# Fitting a nanobody to a head-tail adaptor protein

Let's begin on the surface our nanobody covered: a patch of strands on the head-tail adaptor protein, where hydrophobic side chains lay among charged ones.

Here is the target: MSRPRLNRLLVLEEAVRVADGAGGHRLDWQAKGEVWAEVTAGSGSERAGEFVTLASVPFTIVVRAAPVGAARRPRPEQRFREGARIFRILAVAERDREGHYLSCFAREEVVA

And here is the starting nanobody: EVQLVESGGGLVQAGGSLRLSCVASGITLRNRIMAWYRQPPGNERDWVATITPTNTNYADSVKGRFTVSRDNAKNTLYLQMNSLEPEDTATYYCWDFYLDIWGQGTLVTVSS

Predicted structure:
Amino acid sequence: MSRPRLNRLLVLEEAVRVADGAGGHRLDWQAKGEVWAEVTAGSGSERAGEFVTLASVPFTIVVRAAPVGAARRPRPEQRFREGARIFRILAVAERDREGHYLSCFAREEVVA
Amino acid sequence: EVQLVESGGGLVQAGGSLRLSCVASGITLRNRIMAWYRQPPGNERDWVATITPTNTNYADSVKGRFTVSRDNAKNTLYLQMNSLEPEDTATYYCWDFYLDIWGQGTLVTVSS
């Protein structure tokens, strides 16, 4: 794999459950740090002979691999923020065999 | 049509083991990003484990006890669950990242 172009600044966020004062909970998102990333839109899913429309376009977001256990190492269930854009992280993989980069597989959240 | 079908759930005593299977049709599982999720009774669906072409990741609550794997010849994703605890009681779902499709789920009940 060639070296990724880490040219976009994203904020990694993690959900924290907080009491809502009515006996339930809401999610607050806490910043875990800024990371430089390569952000690539995946293609929509259109299969030959079968037209499948996805609810959202998948994104691959590549970052440097922080150490295992570090706060800034992305994990599934976290999200990236770029201004008003939100990318929910659904899967994380090592991009290279040496473990220098992570590929974060995400979908952009549509704000209602 | 693409389908994911989970099986292998059942009733098991605490400390026991189960292996769940997710058989895919309409797609080939080789090199796909897939995950297991679970939904405890009355709760939201929680991430359990992810398999990618290069690695696996686990939620902290299952790390060391659960192992995700795939058998490309059988087009099947597995979840080996050891040292089961009552808190592992849930309906378990397999999921494909790219197509964003889910199986029907298989119920696992762990009794104390």
């Amino acid at each position: 794999m060639s070296r990724p172009r880490l040219n976009r600044l994203l904020v990694l966020e993690e959900a924290v459950r907080v009491a809502d004062g009515a006996g339930g909970h809401r999610l607050d998102w806490q910043a875990k740090g800024e990371v430089w990333a390569e952000v690539t839109a995946g293609s929509g899913s259109e299969r030959a002979g079968e037209f499948v429309t996805l609810a959202s376009v998948p994104f691959t977001i590549v970052v440097r691999a922080a150490p295992v256990g570090a706060a800034r190492r992305p994990r599934p269930e976290q999200r990236f923020r770029e201004g008003a854009r939100i990318f929910r992280i659904l899967a994380v993989a090592e991009r290279d065999r040496e473990g220098h980069y992570l590929s974060c597989f995400a979908r952009e959240e549509v704000v209602a | 049509e693409v389908q994911l079908v989970e099986s292998g759930g059942g009733l098991v005593q605490a400390g026991g083991s189960l292996r769940l299977s997710c058989v895919a049709s309409g797609i080939t599982l080789r090199n796909r990003i897939m995950a297991w999720y679970r939904q405890p009774p009355g709760n939201e669906r929680d991430w359990v484990a992810t398999i990618t072409p290069t690695n696996t990741n686990y939620a902290d609550s299952v790390k060391g006890r659960f192992t995700v794997s795939r058998d490309n010849a059988k087009n099947t994703l597995y979840l080996q669950m050891n040292s089961l605890e009552p808190e592992d009681t849930a309906t378990y779902y397999c999921w494909d990242f790219y197509l964003d499709i889910w199986g029907q789920g298989t119920l696992v009940t762990v009794s104390s």

Every structure and binding effect you will meet was computed, and none was measured. Numbering runs sequentially along each chain, without an antibody scheme.

At the start, the binder's CDR2 loop lay along target A91, A93 and E94. CDR1 reached target F105, and CDR3 met target P58, L90, F105, A106 and R107. In each round, a script made mutations in the best design so far, which I'll call the parent.

## Round 1: I27V + T54I + D100K

Binder I27 had no lasting contact, T54 hydrogen-bonded to the backbone of target E94, and D100 rested against target R107. Set against the parent, this variant was predicted to be a far weaker binder.

No reliable pose emerged. A lysine beside an arginine could have caused repulsion, though the mutations cannot be separated.

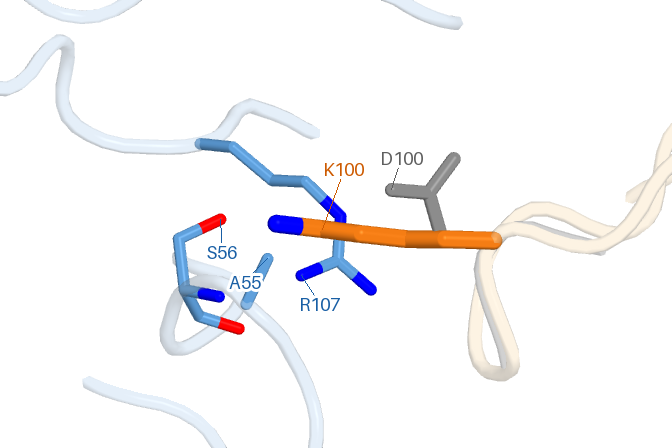
D100K, laid onto the parent's pose near target A55, S56 and R107, with the old side chain gray, the new one orange and target residues blue. Dashes in these pictures mark polar contacts in a single prediction; the discussion ignores those that don't recur across predictions.

## Round 2: N57Y + Y98N + L99T

Binder N57 grazed target V92, and L99 brushed target S45, L54 and R107. Binder Y98 lay against target P58 and bonded through its backbone to R107. Under these mutations, the modelled interaction was strongly disfavoured.

The binder could not be placed with confidence, so no contacts explain the loss.

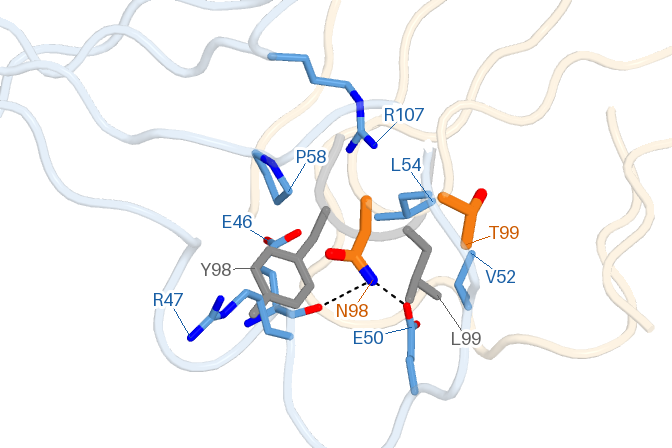
Y98N + L99T near target E50, L54, P58 and R107.

## Round 3: T52R + N57S + F97I

Binder T52 touched target A93, and N57 skimmed V92. Binder F97 nestled among target P58, L90, F105 and A106, its backbone bonded to R107. This variant was a much weaker predicted hit than the parent.

Its placement was uncertain. Isoleucine may have filled that hydrophobic patch less well than a flat ring.

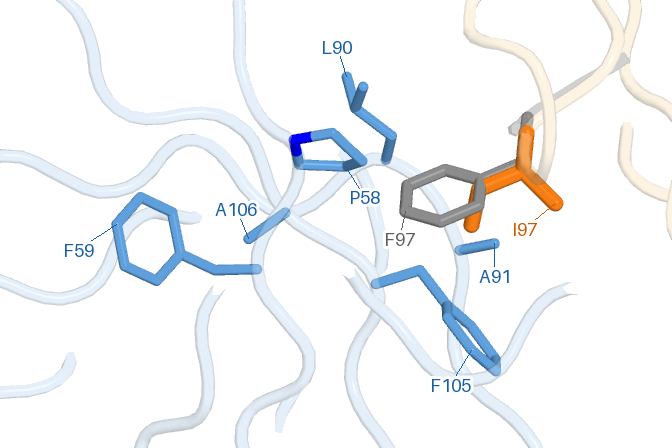
F97I among target P58, L90, F105 and A106.

## Round 4: T54S + Y98L + D100N

We were still on the starting design, where T54 bonded to target E94, Y98 met target P58 and R107, and D100 also touched R107. With these mutations, the complex was expected to form far more readily, and the variant became the parent.

The pose shifted. Binder L98 lay against target E46 and E50 and kept its backbone bond to R107. Binder N100 stayed on R107, while S54 only grazed target M1 and R95.

Elsewhere, binder R32 gained a salt bridge to target E50, binder N31 a backbone bond to target S45, and binder I33 contact with target S43. The binder lost its D60 salt bridge to target R75, along with W47's contact with target E77 and T52's with target A93. The new CDR1 contacts may have outweighed those losses, but no single mutation earned the credit.

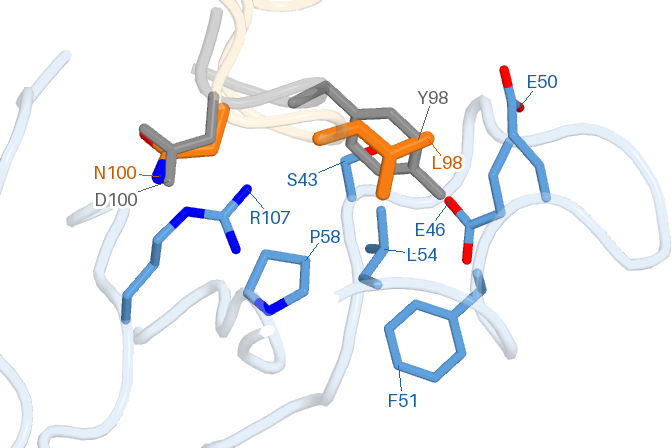
Y98L + D100N near target E46, E50, P58 and R107.

## Round 5: I33F + N55D + N100T

Binder I33 touched target S43 and F105, N55 bonded to the backbone of target E94, and N100 met target R107. Under these mutations, the modelled interface became far weaker.

There was no dependable pose. Phenylalanine might have crowded target F105, or aspartate might have been repelled by E94.

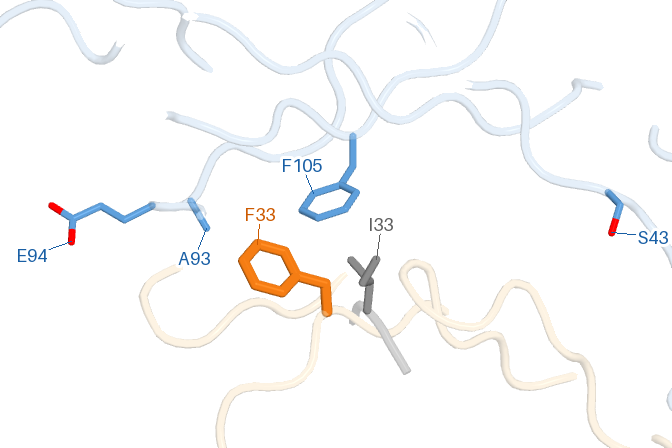
I33F near target S43, A93, E94 and F105.

## Round 6: I33T + N57G + L98Y

Binder I33 sat against target S43 and F105, and N57 against target V92 and A93. Binder L98 met target E46 and E50, its backbone bonded to R107. Set against the parent, the variant was a stronger predicted binder, and it became the new parent.

Binder T33 kept hold of target F105, G57 only skimmed V92 and A93, and Y98 returned to P58 with its backbone bond intact. The bond from binder N55 to target E94 gave way to a backbone-to-backbone bond from binder T56. Perhaps glycine let CDR2 settle against the target strand, although it was not tested alone.

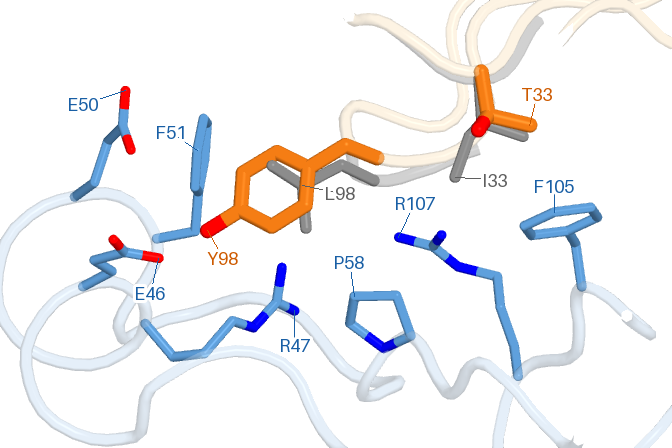
L98Y + I33T near target E46, P58, F105 and R107.

## Round 7: A35S + T50D + N55Q

Binder A35 made no lasting contact. Binder T50 touched target A91, V92, A93 and F105 and bonded to V92's backbone, while N55 lay on target E94 and bonded to R95's backbone. With these mutations, interaction was predicted to be heavily disfavoured.

The binder took a different pose. Its D50 touched target F105 and formed a salt bridge with R107, Q55 bonded to that same arginine, and S35 brushed F105. A charge probably suited threonine's largely nonpolar site poorly.

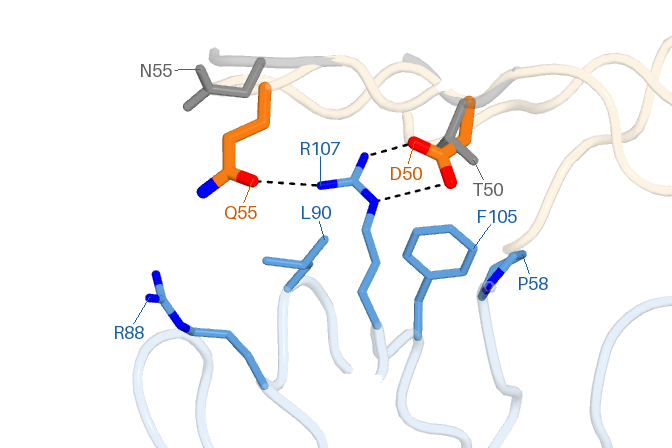
T50D + N55Q near target F105 and R107, with the parent laid onto the new pose.

## Round 8: T52P + N55S + N100I

Binder T52 touched target F105, N55 met target E94 and R95, and N100 leaned on target R107. This binder was a far weaker computed hit than the parent.

Yet binder P52 touched target A93 and F105, S55 bonded to E94's backbone, and I100 still met R107. Those contacts don't explain so large a drop.

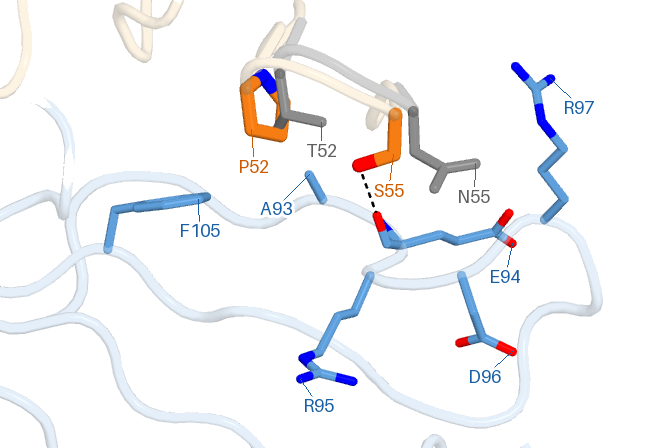
N55S + T52P near target A93, E94, R95 and F105.

## Round 9: T33I + G57Q + N100D

Binder T33 touched target F105, G57 skimmed target V92 and A93, and N100 met target R107. After these mutations, the complex was expected to form much less readily.

The pose shifted. Binder I33 stayed on target F105, Q57 touched V92 and bonded to its backbone, D100 formed a salt bridge with R107, and F97 gained L90. But binder W47 lost target A91 and V92, and T50 lost its bond to V92. Glutamine may have displaced its neighbours from the strand, at a cost the salt bridge did not repay.

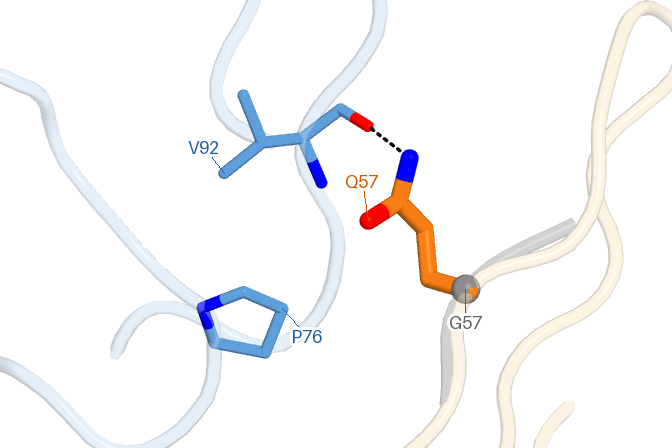
G57Q near target P76 and V92, with the parent laid onto the new pose.

## Round 10: N55Y + F97M + L99T

Binder N55 met target E94 and R95, F97 lay against target P58, F105 and A106, and L99 grazed target F51 and R107. Under these mutations, the predicted interface became weaker.

Binder Y55 stretched along target E94 to R97, bonding to R97's backbone, and T99 touched target V52. Binder M97 kept target P58, F105 and the backbone bond to R107, but lost A106. Methionine seemed only a partial substitute for the ring.

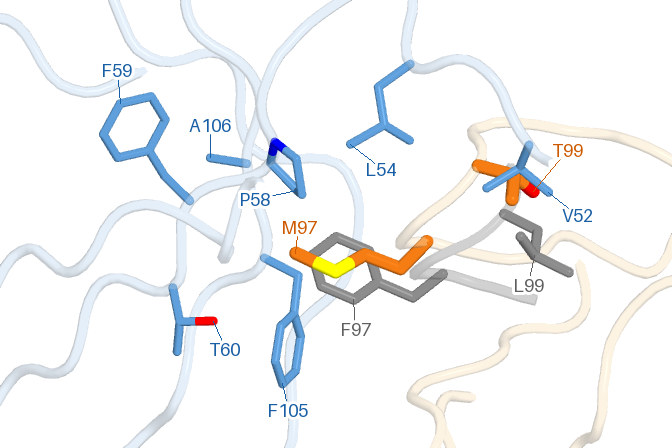
F97M + L99T near target V52, P58, F105 and A106.

## Round 11: S54W + N55Y + L99M

Binder S54 brushed target M1 and R95, N55 met target E94 and R95, and L99 brushed target F51 and R107. Set against the parent, this was a roughly equivalent predicted binder, so the parent stayed.

Binder W54 grazed target M1, M99 had no lasting contact, and Y55 repeated its contacts from round 10. Tyrosine thus looked tolerable, which points to F97M or L99T for that earlier loss.

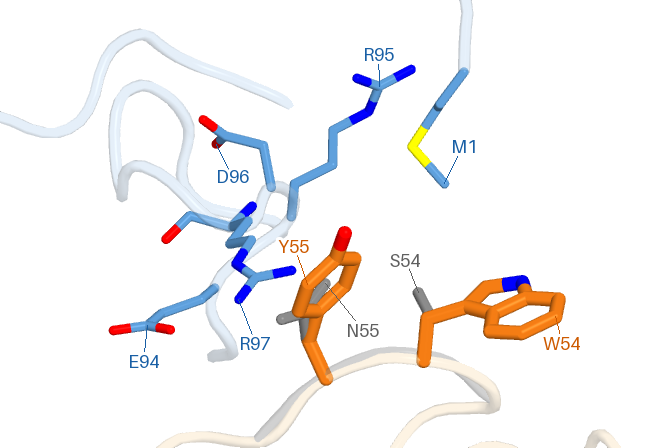
N55Y + S54W near target M1 and E94 to R97.

## Round 12: T33Q + G57S + F97L

Binder T33 and F97 both touched target F105, with F97 also meeting P58, A106 and R107. Binder G57 skimmed target V92 and A93. Here the computed interaction was strongly disfavoured.

No trustworthy pose appeared. Changing both of these partners of target F105 may have spoiled the fit around its ring.

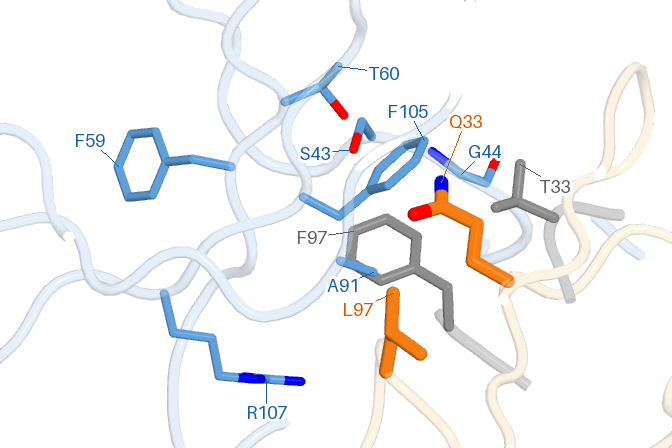
F97L + T33Q near target S43, A91, F105 and R107.

## Round 13: T50G + T52Y + Y98L

Binder T50 covered target A91 to A93 and shared F105 with T52, while Y98 met target P58 and R107. The variant was a far weaker predicted hit than the parent.

Its pose was unresolved. Leucine had been accommodated in round 4, so the likelier causes were a gap left by glycine or crowding by tyrosine.

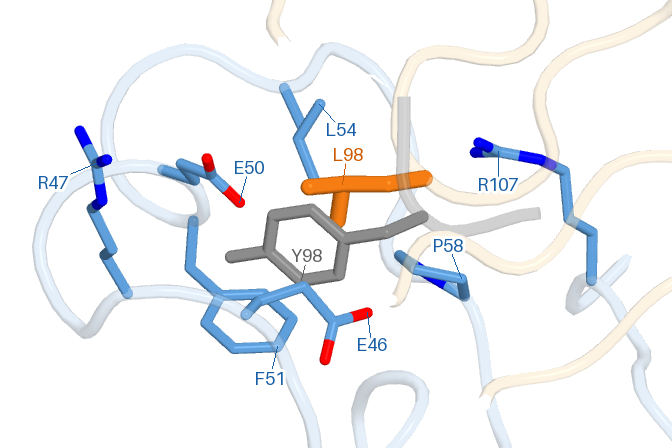
Y98L near target E46, E50, P58 and R107.

## Round 14: T33I + T56V + F97L

Binder T33 touched target F105, T56 paired backbones with target E94, and F97 lay on target P58, F105 and A106. With these mutations, the complex was expected to form far less readily.

No convincing pose was found. Earlier parents had carried I33, so I would first suspect the lost ring, without excluding T56V.

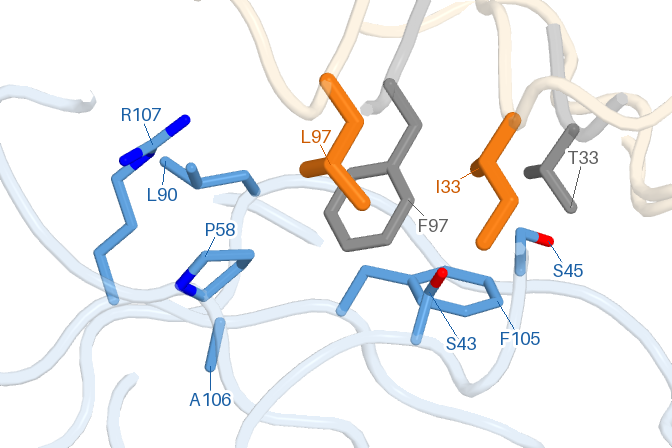
F97L + T33I near target P58, L90, F105 and A106.

## Round 15: T56H + G57I + N100Y

Binder T56 bonded to target E94, G57 lay lightly over target V92 and A93, and N100 touched target R107. Under these mutations, the computed interface became much weaker.

All the replacements were bulkier, so crowding is plausible, but there was no reliable pose to check.

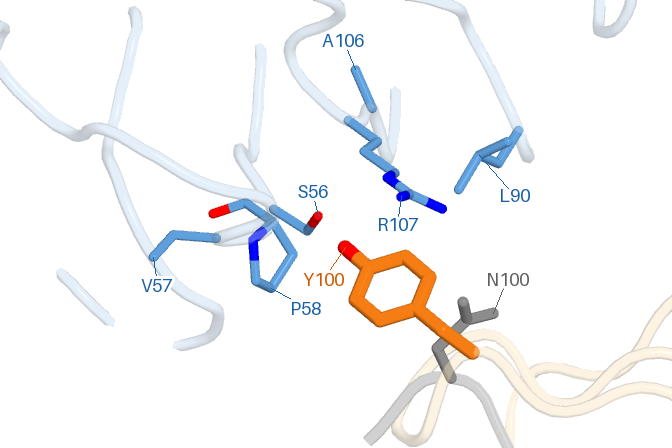
N100Y near target P58, L90 and R107.

## Round 16: F97D + Y98P + L99M

Binder F97 and Y98 both touched target P58 and made backbone bonds to R107. F97 also met target F105 and A106, and binder L99 grazed target F51 and R107. Beside the parent, this variant was a far weaker predicted binder.

Its position was uncertain. Aspartate would bring charge into a hydrophobic patch, and proline could distort the backbone that held target R107.

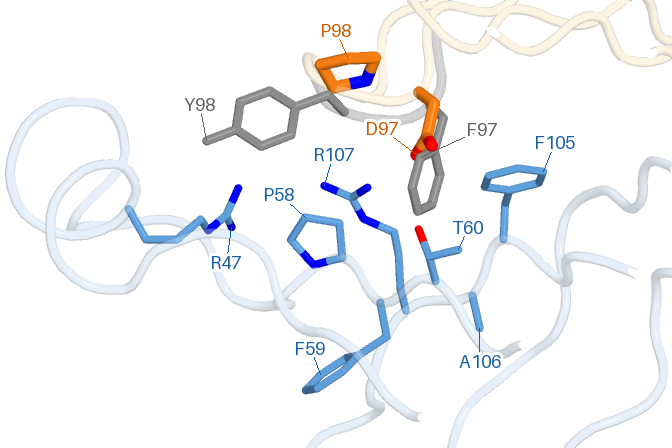
F97D + Y98P, laid onto the parent's pose near target P58, F105 and R107.

## Round 17: N55L + W95Y + N100R

Binder N55 met target E94 and R95, W95 rested on target L90, and N100 touched target R107. Interaction was predicted to be sharply disfavoured.

Without a credible pose, we can only infer why. Leucine's side chain cannot hydrogen-bond, tyrosine offers less surface than tryptophan, and arginine could repel target R107.

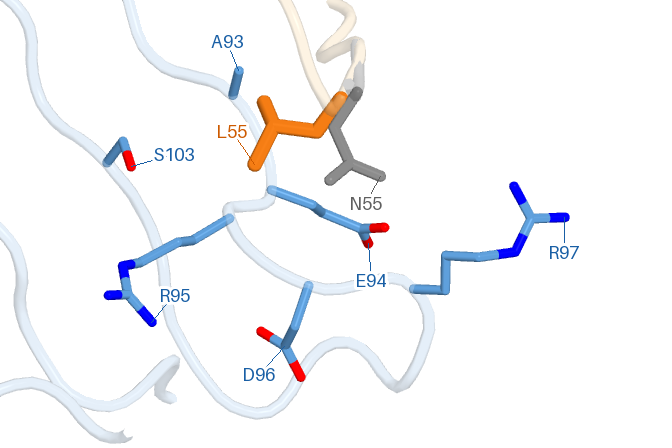
N55L near target E94, R95, D96 and R97.

## Round 18: S54W + T56Y + Y98D

Binder S54 brushed target M1 and R95, T56 paired backbones with target E94, and Y98 met target P58 and R107. This was a comparable predicted hit, and the parent was kept.

Binder W54 lay against target M1, Y56 preserved the backbone pairing, and D98 touched and hydrogen-bonded to target S43. Binder N55 moved its bond to the backbone of target D96. The new contacts may have offset the loss of Y98's.

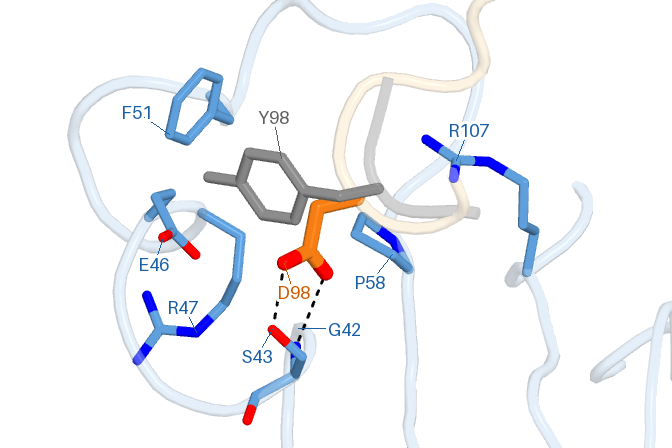
Y98D near target S43, P58 and R107.

## I33T + T54S + N57G + D100N

The best design came from round 6 and was predicted to bind far better than the start. It carried these four mutations, with position 98 back at tyrosine.

Here is its sequence: EVQLVESGGGLVQAGGSLRLSCVASGITLRNRTMAWYRQPPGNERDWVATITPSNTGYADSVKGRFTVSRDNAKNTLYLQMNSLEPEDTATYYCWDFYLNIWGQGTLVTVSS

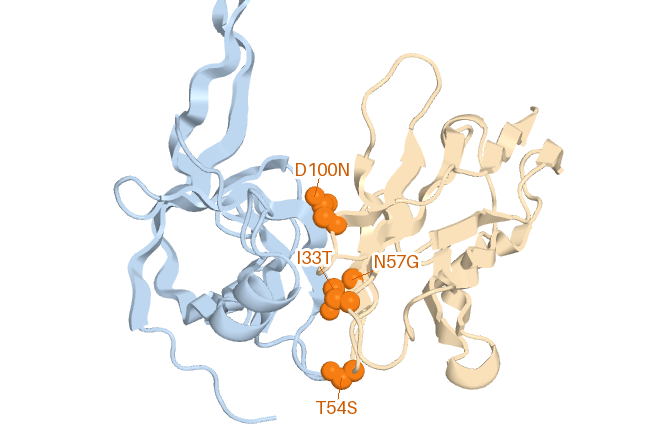
The final complex, with the target pale blue, the binder pale orange and the side chains changed from the start as orange spheres.

So what did this target want? The predictions favoured hydrophobic cover over its strands: binder F97 on target P58, F105 and A106, binder W95 on target L90, and binder W47 on target P76, A91 and V92. Every variant that replaced F97 fared worse, though always alongside other mutations.

They also favoured small binder residues nearby: threonines at 33, 50 and 52 around target F105, and glycine at 57. Backbone bonds joined binder 56 to target E94 and binder 97 and 98 to target R107, with neutral N100 beside that arginine. Binder positions 54, 55, 56, 98 and 99 accepted quite different side chains in some combinations.

The predictions argued against charge at binder 50 or 97, bulk at 33 or 57, and positive charge at 100. They also gave no support for trading the close fit along target A91 to A93 for a salt bridge to R107.